The starting design was a 68-residue minibinder of three helices, set against argininosuccinate lyase from Caenimonas koreensis, or possibly one domain of it. Its first helix and the start of its second lay across the target's strands and an adjoining loop. Every structure and binding effect described here was predicted by computation, not measured.

Target sequence: MLLAALLPIANTAVAGDADFVLSNRTGYDIESVFVVPTKQKNWGKDHLGDGILANGKSRKISFDKQSTNCVYDIAIHWVGYDSSHDRSWERIDLCAIHKISLYYNEKTDVTTMKAE

Starting binder sequence: MVTLREVLKELRSLMQYMSREDFEELAEKFVEFTKRFKKITDEEERQKELKEALKILKEIKEKYKALQ

Predicted complex (target, then binder):
């Protein structure tokens, strides 16, 4: 039997539904968030517009309802820092992951993305 | 009049026009610009540098718009 006889578990994402909540738990404020299909050659628009995503806050990031893409790259720019501090993650399946939290480790200078 | 934040915001606005590879190269040049700019203490010299950087970024943006 290649597939389970039961319907998929309810928490599986529907194809083309990539909306998600980004939670900033890093200790730093986020100036810009870019989220684009992995195959897209540019970073597209800033999803925060003129606002910021302050430490401890969350933001829902929504996509065009006609979009069928599930796999995205994500990039972050920090308030008060130049682009040498930008961080990015590649090939994130946002149809399977609908809540992401960002953490920062001062000892390693690593920003970690955790699916929740 | 012109701030470093405004210059860096203009730089990021090119992310929607430039390929990721081309933007990364440009962004590296602006990391070097920021290092030099932090060492400048004369207010008039700082404004000149910021205005020149902003002008360069706007010229790059117009180049990409002209390639439509």
């Amino acid at each position: 039997m290649l597939l389970a006889a039961l319907l998929p578990i309810a928490n599986t994402a529907v194809a083309g539904d990539a909306d998600f909540v980004l939670s900033n738990r890093t200790g730093y404020d986020i100036e810009s968030v870019f989220v684009v299909p992995t195959k897209q050659k540019n970073w597209g628009k800033d999803h925060l517009g003129d606002g910021i995503l302050a430490n401890g806050k969350s933001r829902k990031i929504s996509f065009d309802k006609q979009s069928t893409n599930c796999v995205y790259d994500i990039a972050i720019h920090w308030v008060g820092y130049d682009s040498s501090h930008d961080r990015s993650w590649e090939r994130i399946d946002l149809c399977a992951i609908h809540k992401i939290s960002l953490y920062y480790n001062e000892k390693t200078d690593v920003t970690t993305m955790k699916a929740e | 009049m012109v701030t470093l934040r405004e210059v860096l915001k203009e730089l990021r606005s090119l992310m929607q026009y430039m390929s990721r590879e081309d933007f990364e190269e440009l962004a590296e040049k602006f990391v070097e610009f920021t290092k030099r700019f932090k060492k400048i203490t004369d207010e008039e010299e700082r404004q000149k540098e910021l205005k020149e950087a902003l002008k360069i970024l706007k010229e790059i943006k117009e180049k990409y718009k002209a390639l439509q």

Along the binder's first helix, Arg5 and Arg12 formed salt bridges with the target's Glu31, and Lys9 with its Asp50. Met15 lay against the target's Phe34 and Trp43, and Gln16 against its Gly44. From the second helix, Arg20 reached into the target loop running from Pro37 to Trp43 and paired with Asp73, while Val31 rested on the target's Ser84. Each round made replacements in the working design, the best so far, and was judged against it.

The first round, Ser19Glu/Thr34Tyr, was predicted to impair binding. In the binder's loop, Ser19 had only grazed the target's Lys41; the longer glutamate lay against it but formed no salt bridge. Position 34, on the second helix, stayed at the fringe of the target's Asp82. These small shifts did not explain the loss, and the starting design was kept.

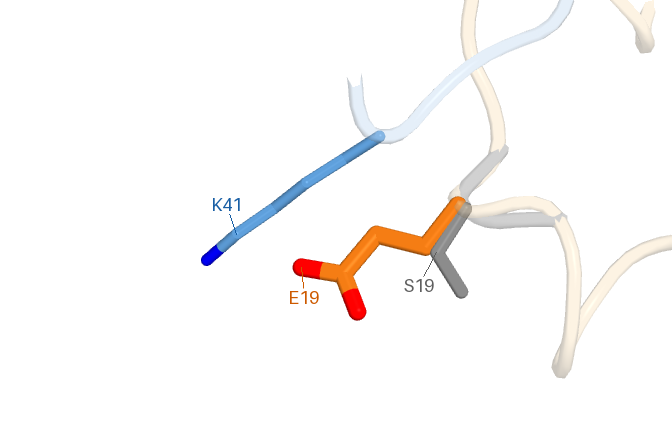
Ser19Glu beside the target's Lys41, with the old side chain in gray, the new one in orange and target residues in blue. Here and below, any dashes link polar atoms that lie close in one sampled model; a bond that most other predictions lack is treated as absent in the text.

Next came Gln16Glu/Lys38Asn/Lys48Arg, which the calculation favored. Glu16 preserved the backbone hydrogen bond to the target's Asn42 and the contact with Gly44, and now also reached Lys45. A negative charge beside that lysine was a plausible source of the gain, though the other replacements, both away from the interface, might have contributed. All three entered the working design.

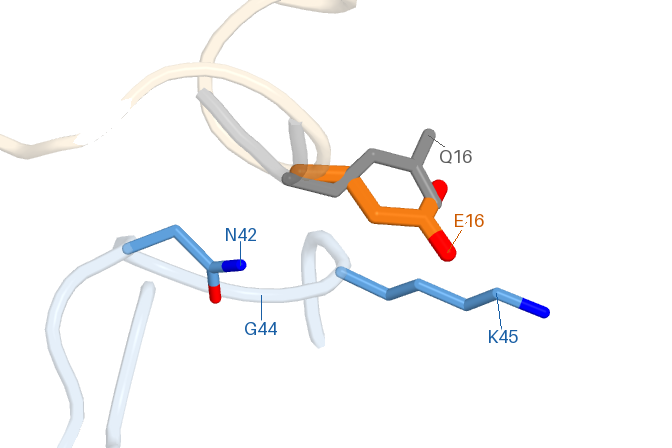
Gln16Glu with the target's Asn42, Gly44 and Lys45.

With Glu16Ser/Ser19Asn/Arg20His, the design was far less likely to bind, by the model, and no reliable placement on the target emerged. Arg20 had hydrogen-bonded to the backbone of the target's Pro37 and Gln40 while pairing with Asp73. Histidine, shorter and mostly uncharged, probably could not do both, and serine gave up the charge at position 16. The variant was dropped.

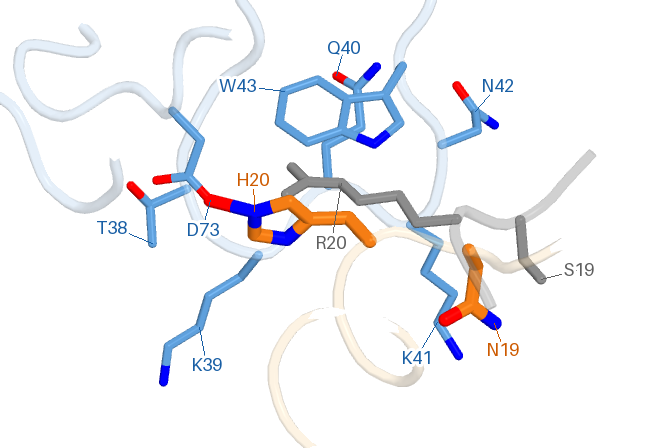
Arg20His and Ser19Asn near the target's Thr38 to Trp43 and Asp73.

Glu16Trp/Arg20Leu was also expected to hurt badly. Both positions had met the target's loop with charged side chains, and both were now hydrophobic. Leucine's side chain can neither donate hydrogen bonds nor balance the target's Asp73, which may be why the model found no convincing complex. Neither replacement was kept.

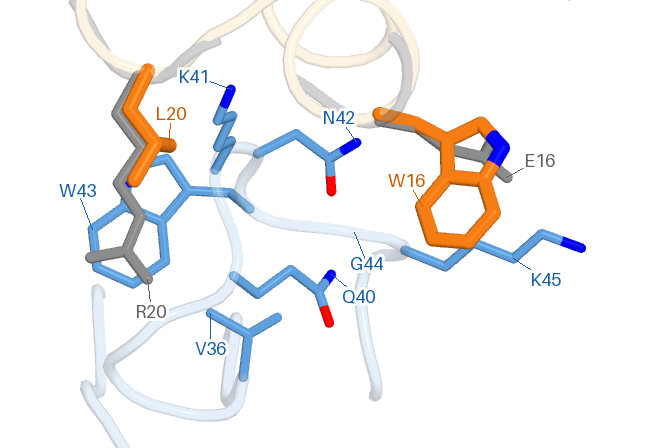
Arg20Leu and Glu16Trp, laid onto the earlier design's pose, with the target's Val36 and Gln40 to Lys45.

The calculation disfavored Arg5Gln/Lys9Asn/Leu11Phe/Tyr17Phe, all on the first helix. The neutral amides lost the salt bridges to the target's Glu31 and Asp50. The binder's Arg12 switched from Glu31 to the target's Asp86, and Arg20 no longer lay against Lys41. Phe11 gained contact with the target's Ser83 and Phe17 stayed peripheral, apparently too little to make up for the lost charge pairs. The working design stood.

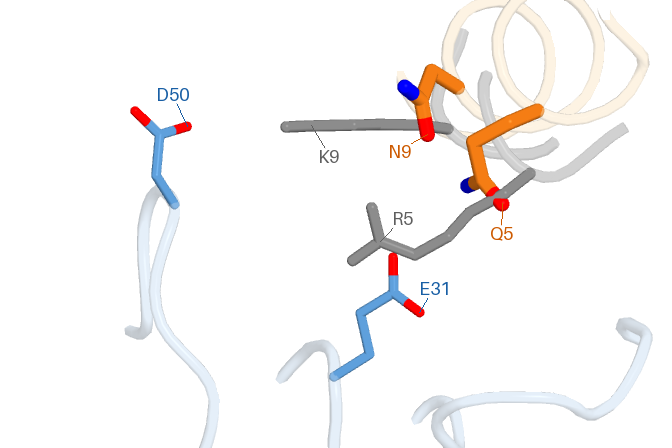
Lys9Asn and Arg5Gln with the target's Glu31 and Asp50.

Leu8Ile/Met15Leu/Met18Gln/Val31Ile was predicted to impair binding severely, and was discarded. Despite mostly conservative chemistry, it had no dependable pose. The flexible Met15 had fitted against the target's Phe34 and Trp43, where branched leucine might sit poorly. But the binder's Leu8 and Val31 had also touched the target, at Asp82 and Ser84, so the cause remained uncertain.

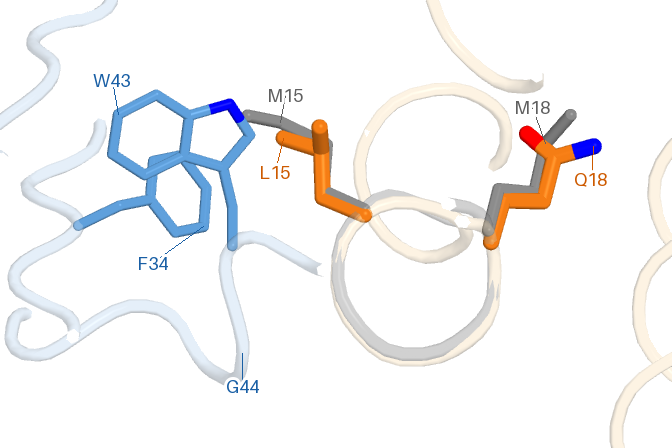
Met15Leu and Met18Gln with the target's Phe34, Trp43 and Gly44.

Met15Tyr/Glu16Gln/Met18Leu/Val31Thr left the design less likely to bind, by the model. Tyr15 kept methionine's aromatic partners and its backbone hydrogen bond, and positions 18 and 31 made the same contacts as before. Gln16 gained a backbone hydrogen bond with the target's Gly44 but lost touch with Lys45, perhaps the more costly change. This set was left behind too.

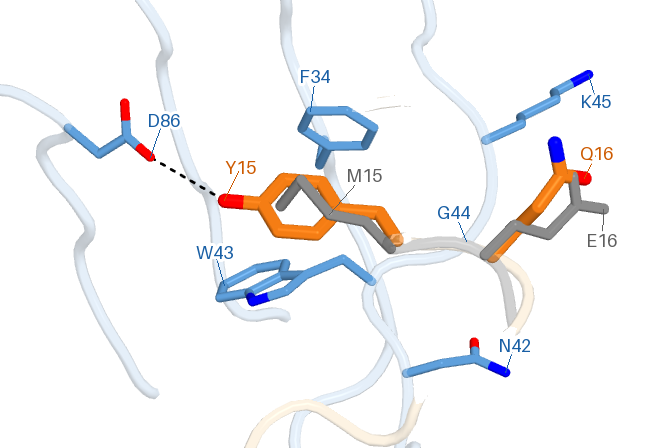
Met15Tyr and Glu16Gln with the target's Phe34, Asn42 to Lys45 and Asp86.

A heavy loss of binding was predicted for Arg5Glu/Met15Lys/Glu16Met/Val31Lys, and no trustworthy pose remained. The replacements put an acid where arginine had paired with the target's Glu31, a charge where methionine had met aromatic rings, and a neutral side chain near the target's Lys45. With the binder's Val31 also turned into a charged residue, any of them could have mattered. None was retained.

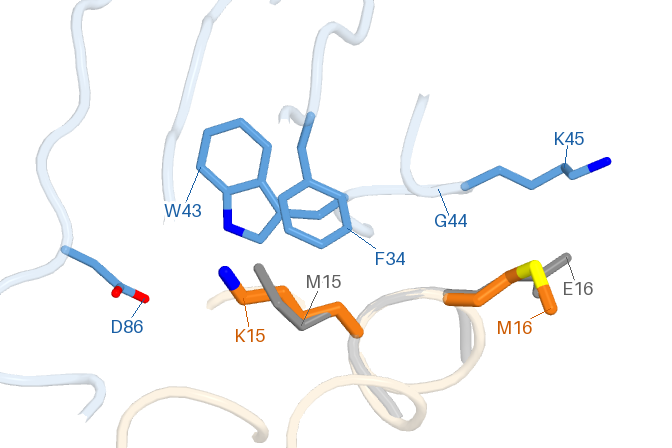
Met15Lys and Glu16Met with the target's Phe34, Trp43 to Lys45 and Asp86.

Arg5Tyr/Leu8Gln/Arg46Lys/Lys58Arg was expected to help. Tyr5 traded the salt bridge with the target's Glu31 for a hydrogen bond and close packing, so a positive charge was evidently not essential there. Gln8 let go of the target's Asp82, and the third-helix replacements made no lasting contact. Tyrosine was the likeliest contributor, though it was not tested alone. This became the working design, in which Glu16 also formed a salt bridge with the target's Lys45.

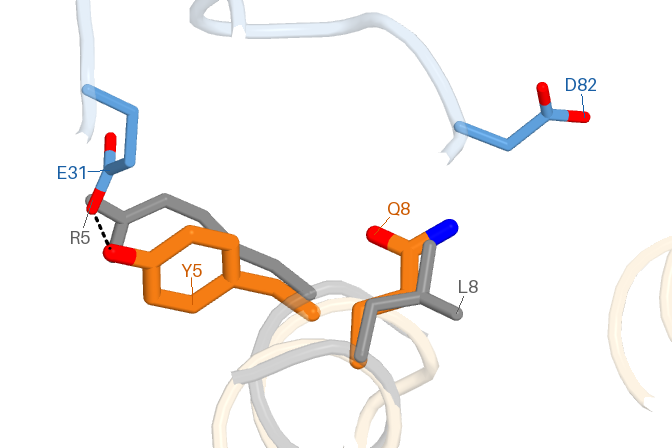
Arg5Tyr and Leu8Gln with the target's Glu31 and Asp82.

The following round, Glu16Val/Arg20Ile/Ala27Ile, was strongly disfavored by the calculation and set aside. It could not be placed with confidence. Branched hydrocarbons could reproduce neither salt bridge, to the target's Lys45 or Asp73, nor arginine's hydrogen bonds to the loop backbone, which now included Thr38. Ile27 also added bulk near the target's Ser83.

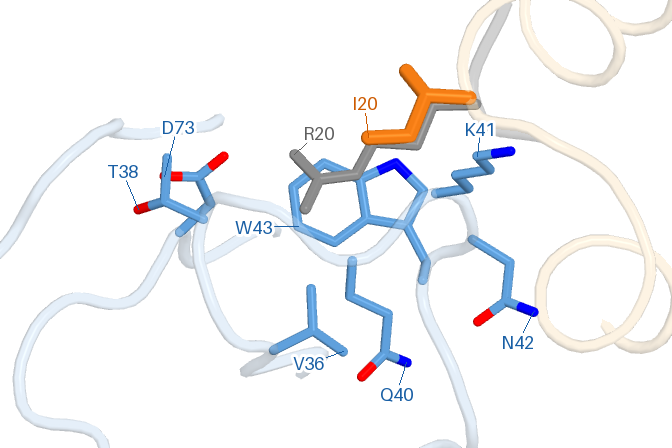
Arg20Ile, laid onto the earlier design's pose, with the target's Val36, Thr38, Gln40 to Trp43 and Asp73.

Glu16Gln/Met18Tyr was predicted to impair binding greatly. Gln16 still met the target's Asn42 and Gly44, but its contact with Lys45 vanished, salt bridge included. Since glutamine is nearly glutamate's shape, this pointed to the value of the charge. Tyr18 only brushed the target's Lys41 and Asn42, as methionine had, but its ring might have strained the binder's loop. The working design was unchanged.

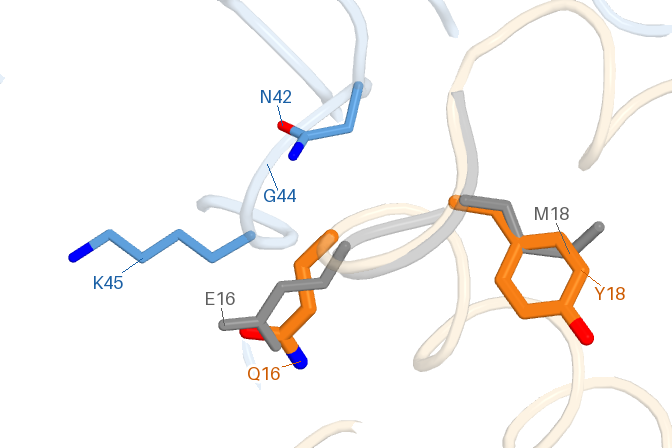
Glu16Gln and Met18Tyr with the target's Asn42, Gly44 and Lys45.

By the model, Glu16Lys/Ser19Pro/Arg20Pro was much less likely to bind, and it went no further. Lys16 brought like charge toward the target's Lys45. Proline at position 20 removed arginine's side chain along with the backbone NH, and consecutive prolines would have constrained the binder's turn. No credible bound arrangement was found.

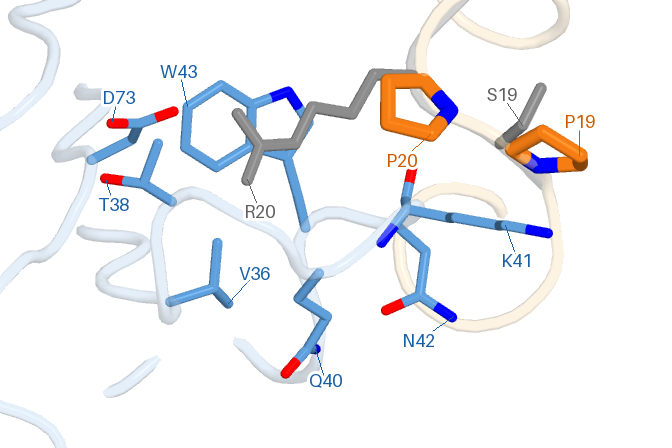
Arg20Pro and Ser19Pro, laid onto the earlier design's pose, with the target's Val36, Thr38, Gln40 to Trp43 and Asp73.

Tyr5Glu/Glu16Lys/Ser19Pro/Val31Lys was expected to hurt a great deal and was not adopted. Glu5 lost contact with the target's Glu31 and Lys16 with its Lys45, both consistent with charge repulsion. The binder's Lys9 also parted from Asp50, while Pro19 stayed marginal and Lys31 lay on the target's Ser84. A pose did survive with Lys16 and Pro19 this time, suggesting that losing Arg20 had been what undid the previous complex.

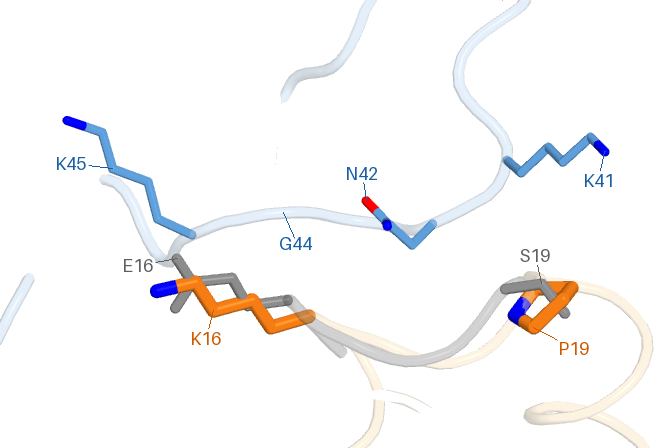
Glu16Lys and Ser19Pro with the target's Lys41, Asn42, Gly44 and Lys45.

The calculation favored Phe23Tyr/Glu28Pro, and both were carried forward. Neither of these second-helix positions had a steady contact with the target before or after, so contacts offered no explanation. Proline usually disturbs a helix and might have adjusted how this one sat, but that was only a guess.

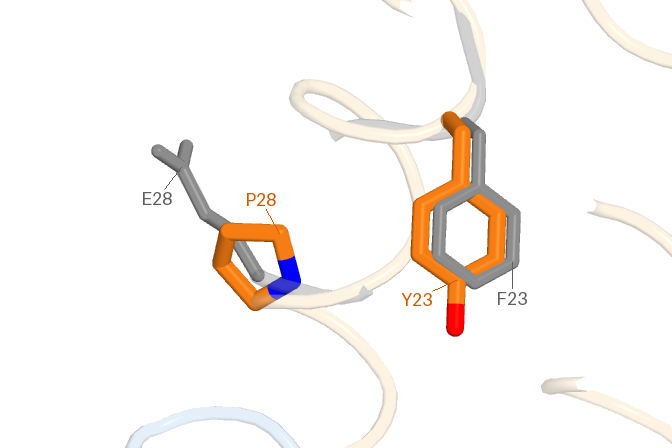
Phe23Tyr and Glu28Pro, with no target residue close enough to be drawn.

Met15Arg/Arg20Gln/Glu32Thr/Lys51Glu was predicted to impair binding sharply and yielded no reliable pose. Binder positions 32 and 51 had been out of contact, so suspicion fell on the other two. Arg15 brought a charge to the target's Phe34 and Trp43, while Gln20, though able to hydrogen-bond, lacked arginine's reach and its charge for Asp73. The variant was abandoned.

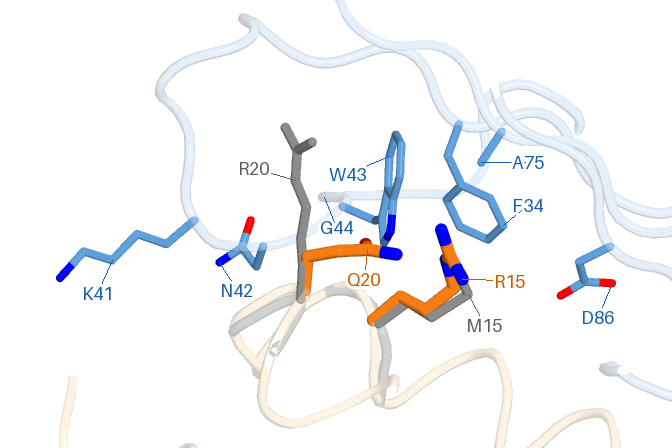
Arg20Gln and Met15Arg, laid onto the earlier design's pose, with the target's Phe34, Lys41 to Gly44, Ala75 and Asp86.

Glu24Ala/Tyr64Trp made the design more likely to bind, by the model, and joined the working design. These positions, on the second and third helices, had no steady hold on the target in either form. Alanine suits helices and tryptophan can improve internal packing, so any benefit may have come through the binder's own fold.

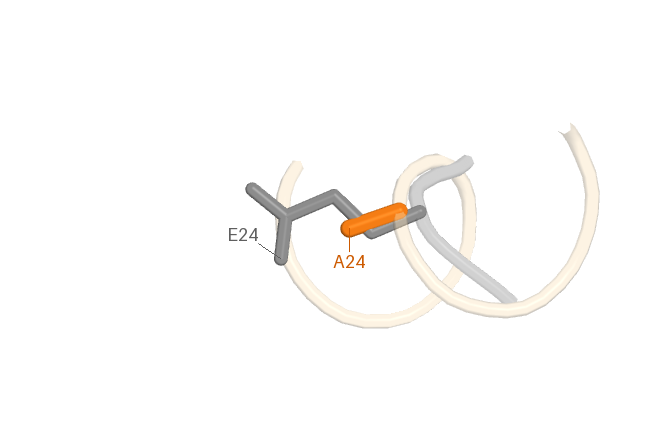
Glu24Ala, with no target residue close enough to be drawn.

Tyr5Phe/Met18Phe was strongly disfavored by the calculation. Phe5 still lay against the target's Glu31 but, lacking a hydroxyl, lost the hydrogen bond. That suggested the ring alone was insufficient. However, Phe18, which stayed at the edge of the target's Lys41 and Asn42, again put an aromatic residue in the binder's loop and might have shared the cost. Both were rejected.

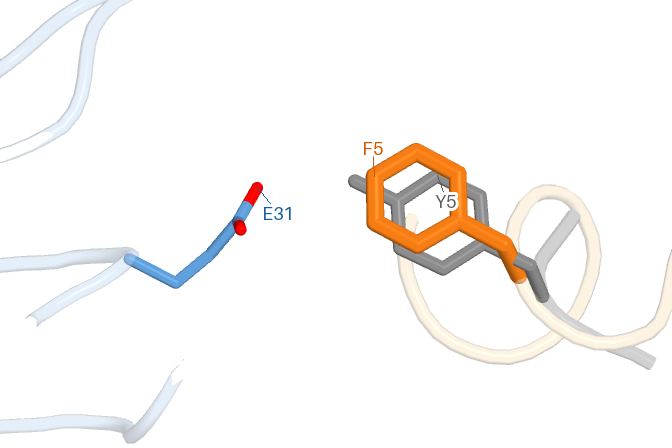
Tyr5Phe with the target's Glu31.

Met15Gln/Val31Lys was expected to hurt considerably, and the working design stayed as it was. Gln15 still touched the target's Phe34 and Trp43 but lost the backbone hydrogen bond to Gly44 that methionine had acquired, and its polar amide probably suited the rings less well. Lys31 left the target's Ser84 and formed a salt bridge with Asp82, which did not rescue the variant.

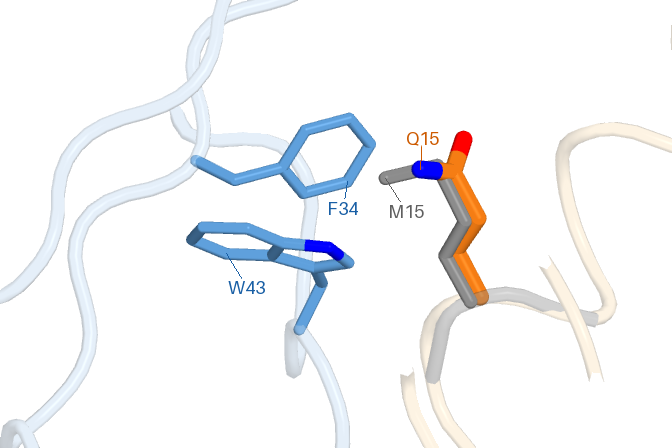
Met15Gln with the target's Phe34 and Trp43.

The best design overall was therefore the one reached with Glu24Ala/Tyr64Trp. It also carried Gln16Glu/Lys38Asn/Lys48Arg, Arg5Tyr/Leu8Gln/Arg46Lys/Lys58Arg and Phe23Tyr/Glu28Pro. It was predicted to bind far better than the starting design, with a confidently modelled interface.

Final binder sequence: MVTLYEVQKELRSLMEYMSREDYAELAPKFVEFTKRFNKITDEEEKQRELKEALKILREIKEKWKALQ

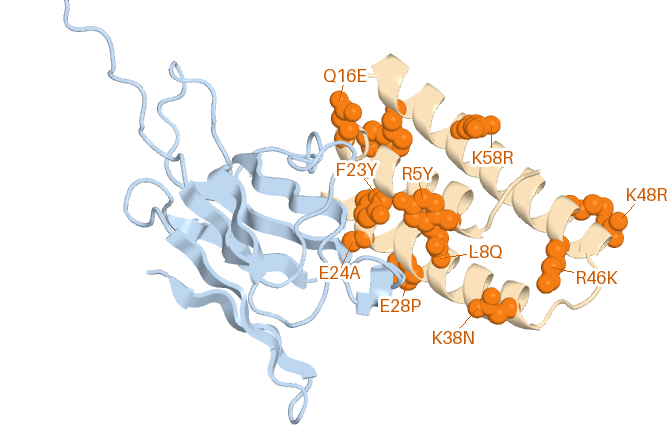
The whole final complex, with the target in pale blue, the binder in pale orange and the side chains that differ from the start as orange spheres.

What the predictions favored was, first, a close match to the target's loop and its neighboring strands. Binder position 20 called for arginine, which hydrogen-bonded to the backbone of Pro37, Thr38 and Gln40 and paired with Asp73; every variant without it lacked a reliable pose. Position 15 did best with flexible, nonpolar methionine against the target's Phe34 and Trp43, and position 16 with glutamate facing its Lys45.

Around the target's Glu31, the predictions favored binder side chains that donate hydrogen bonds: tyrosine at position 5, and Arg12, which was never replaced and also engaged the target's His77. The binder's small, nonpolar Val31 completed the interface against the target's Asp82 and Ser84.

The calculations argued against an acid at position 5, a neutral or positive residue at 16, and polar or charged residues at 15. Variants that changed the binder's loop at 18 or 19 also fared worse, while some changes away from the interface were favored. Because replacements always came in groups, these preferences were inferences from recurring patterns in the predictions.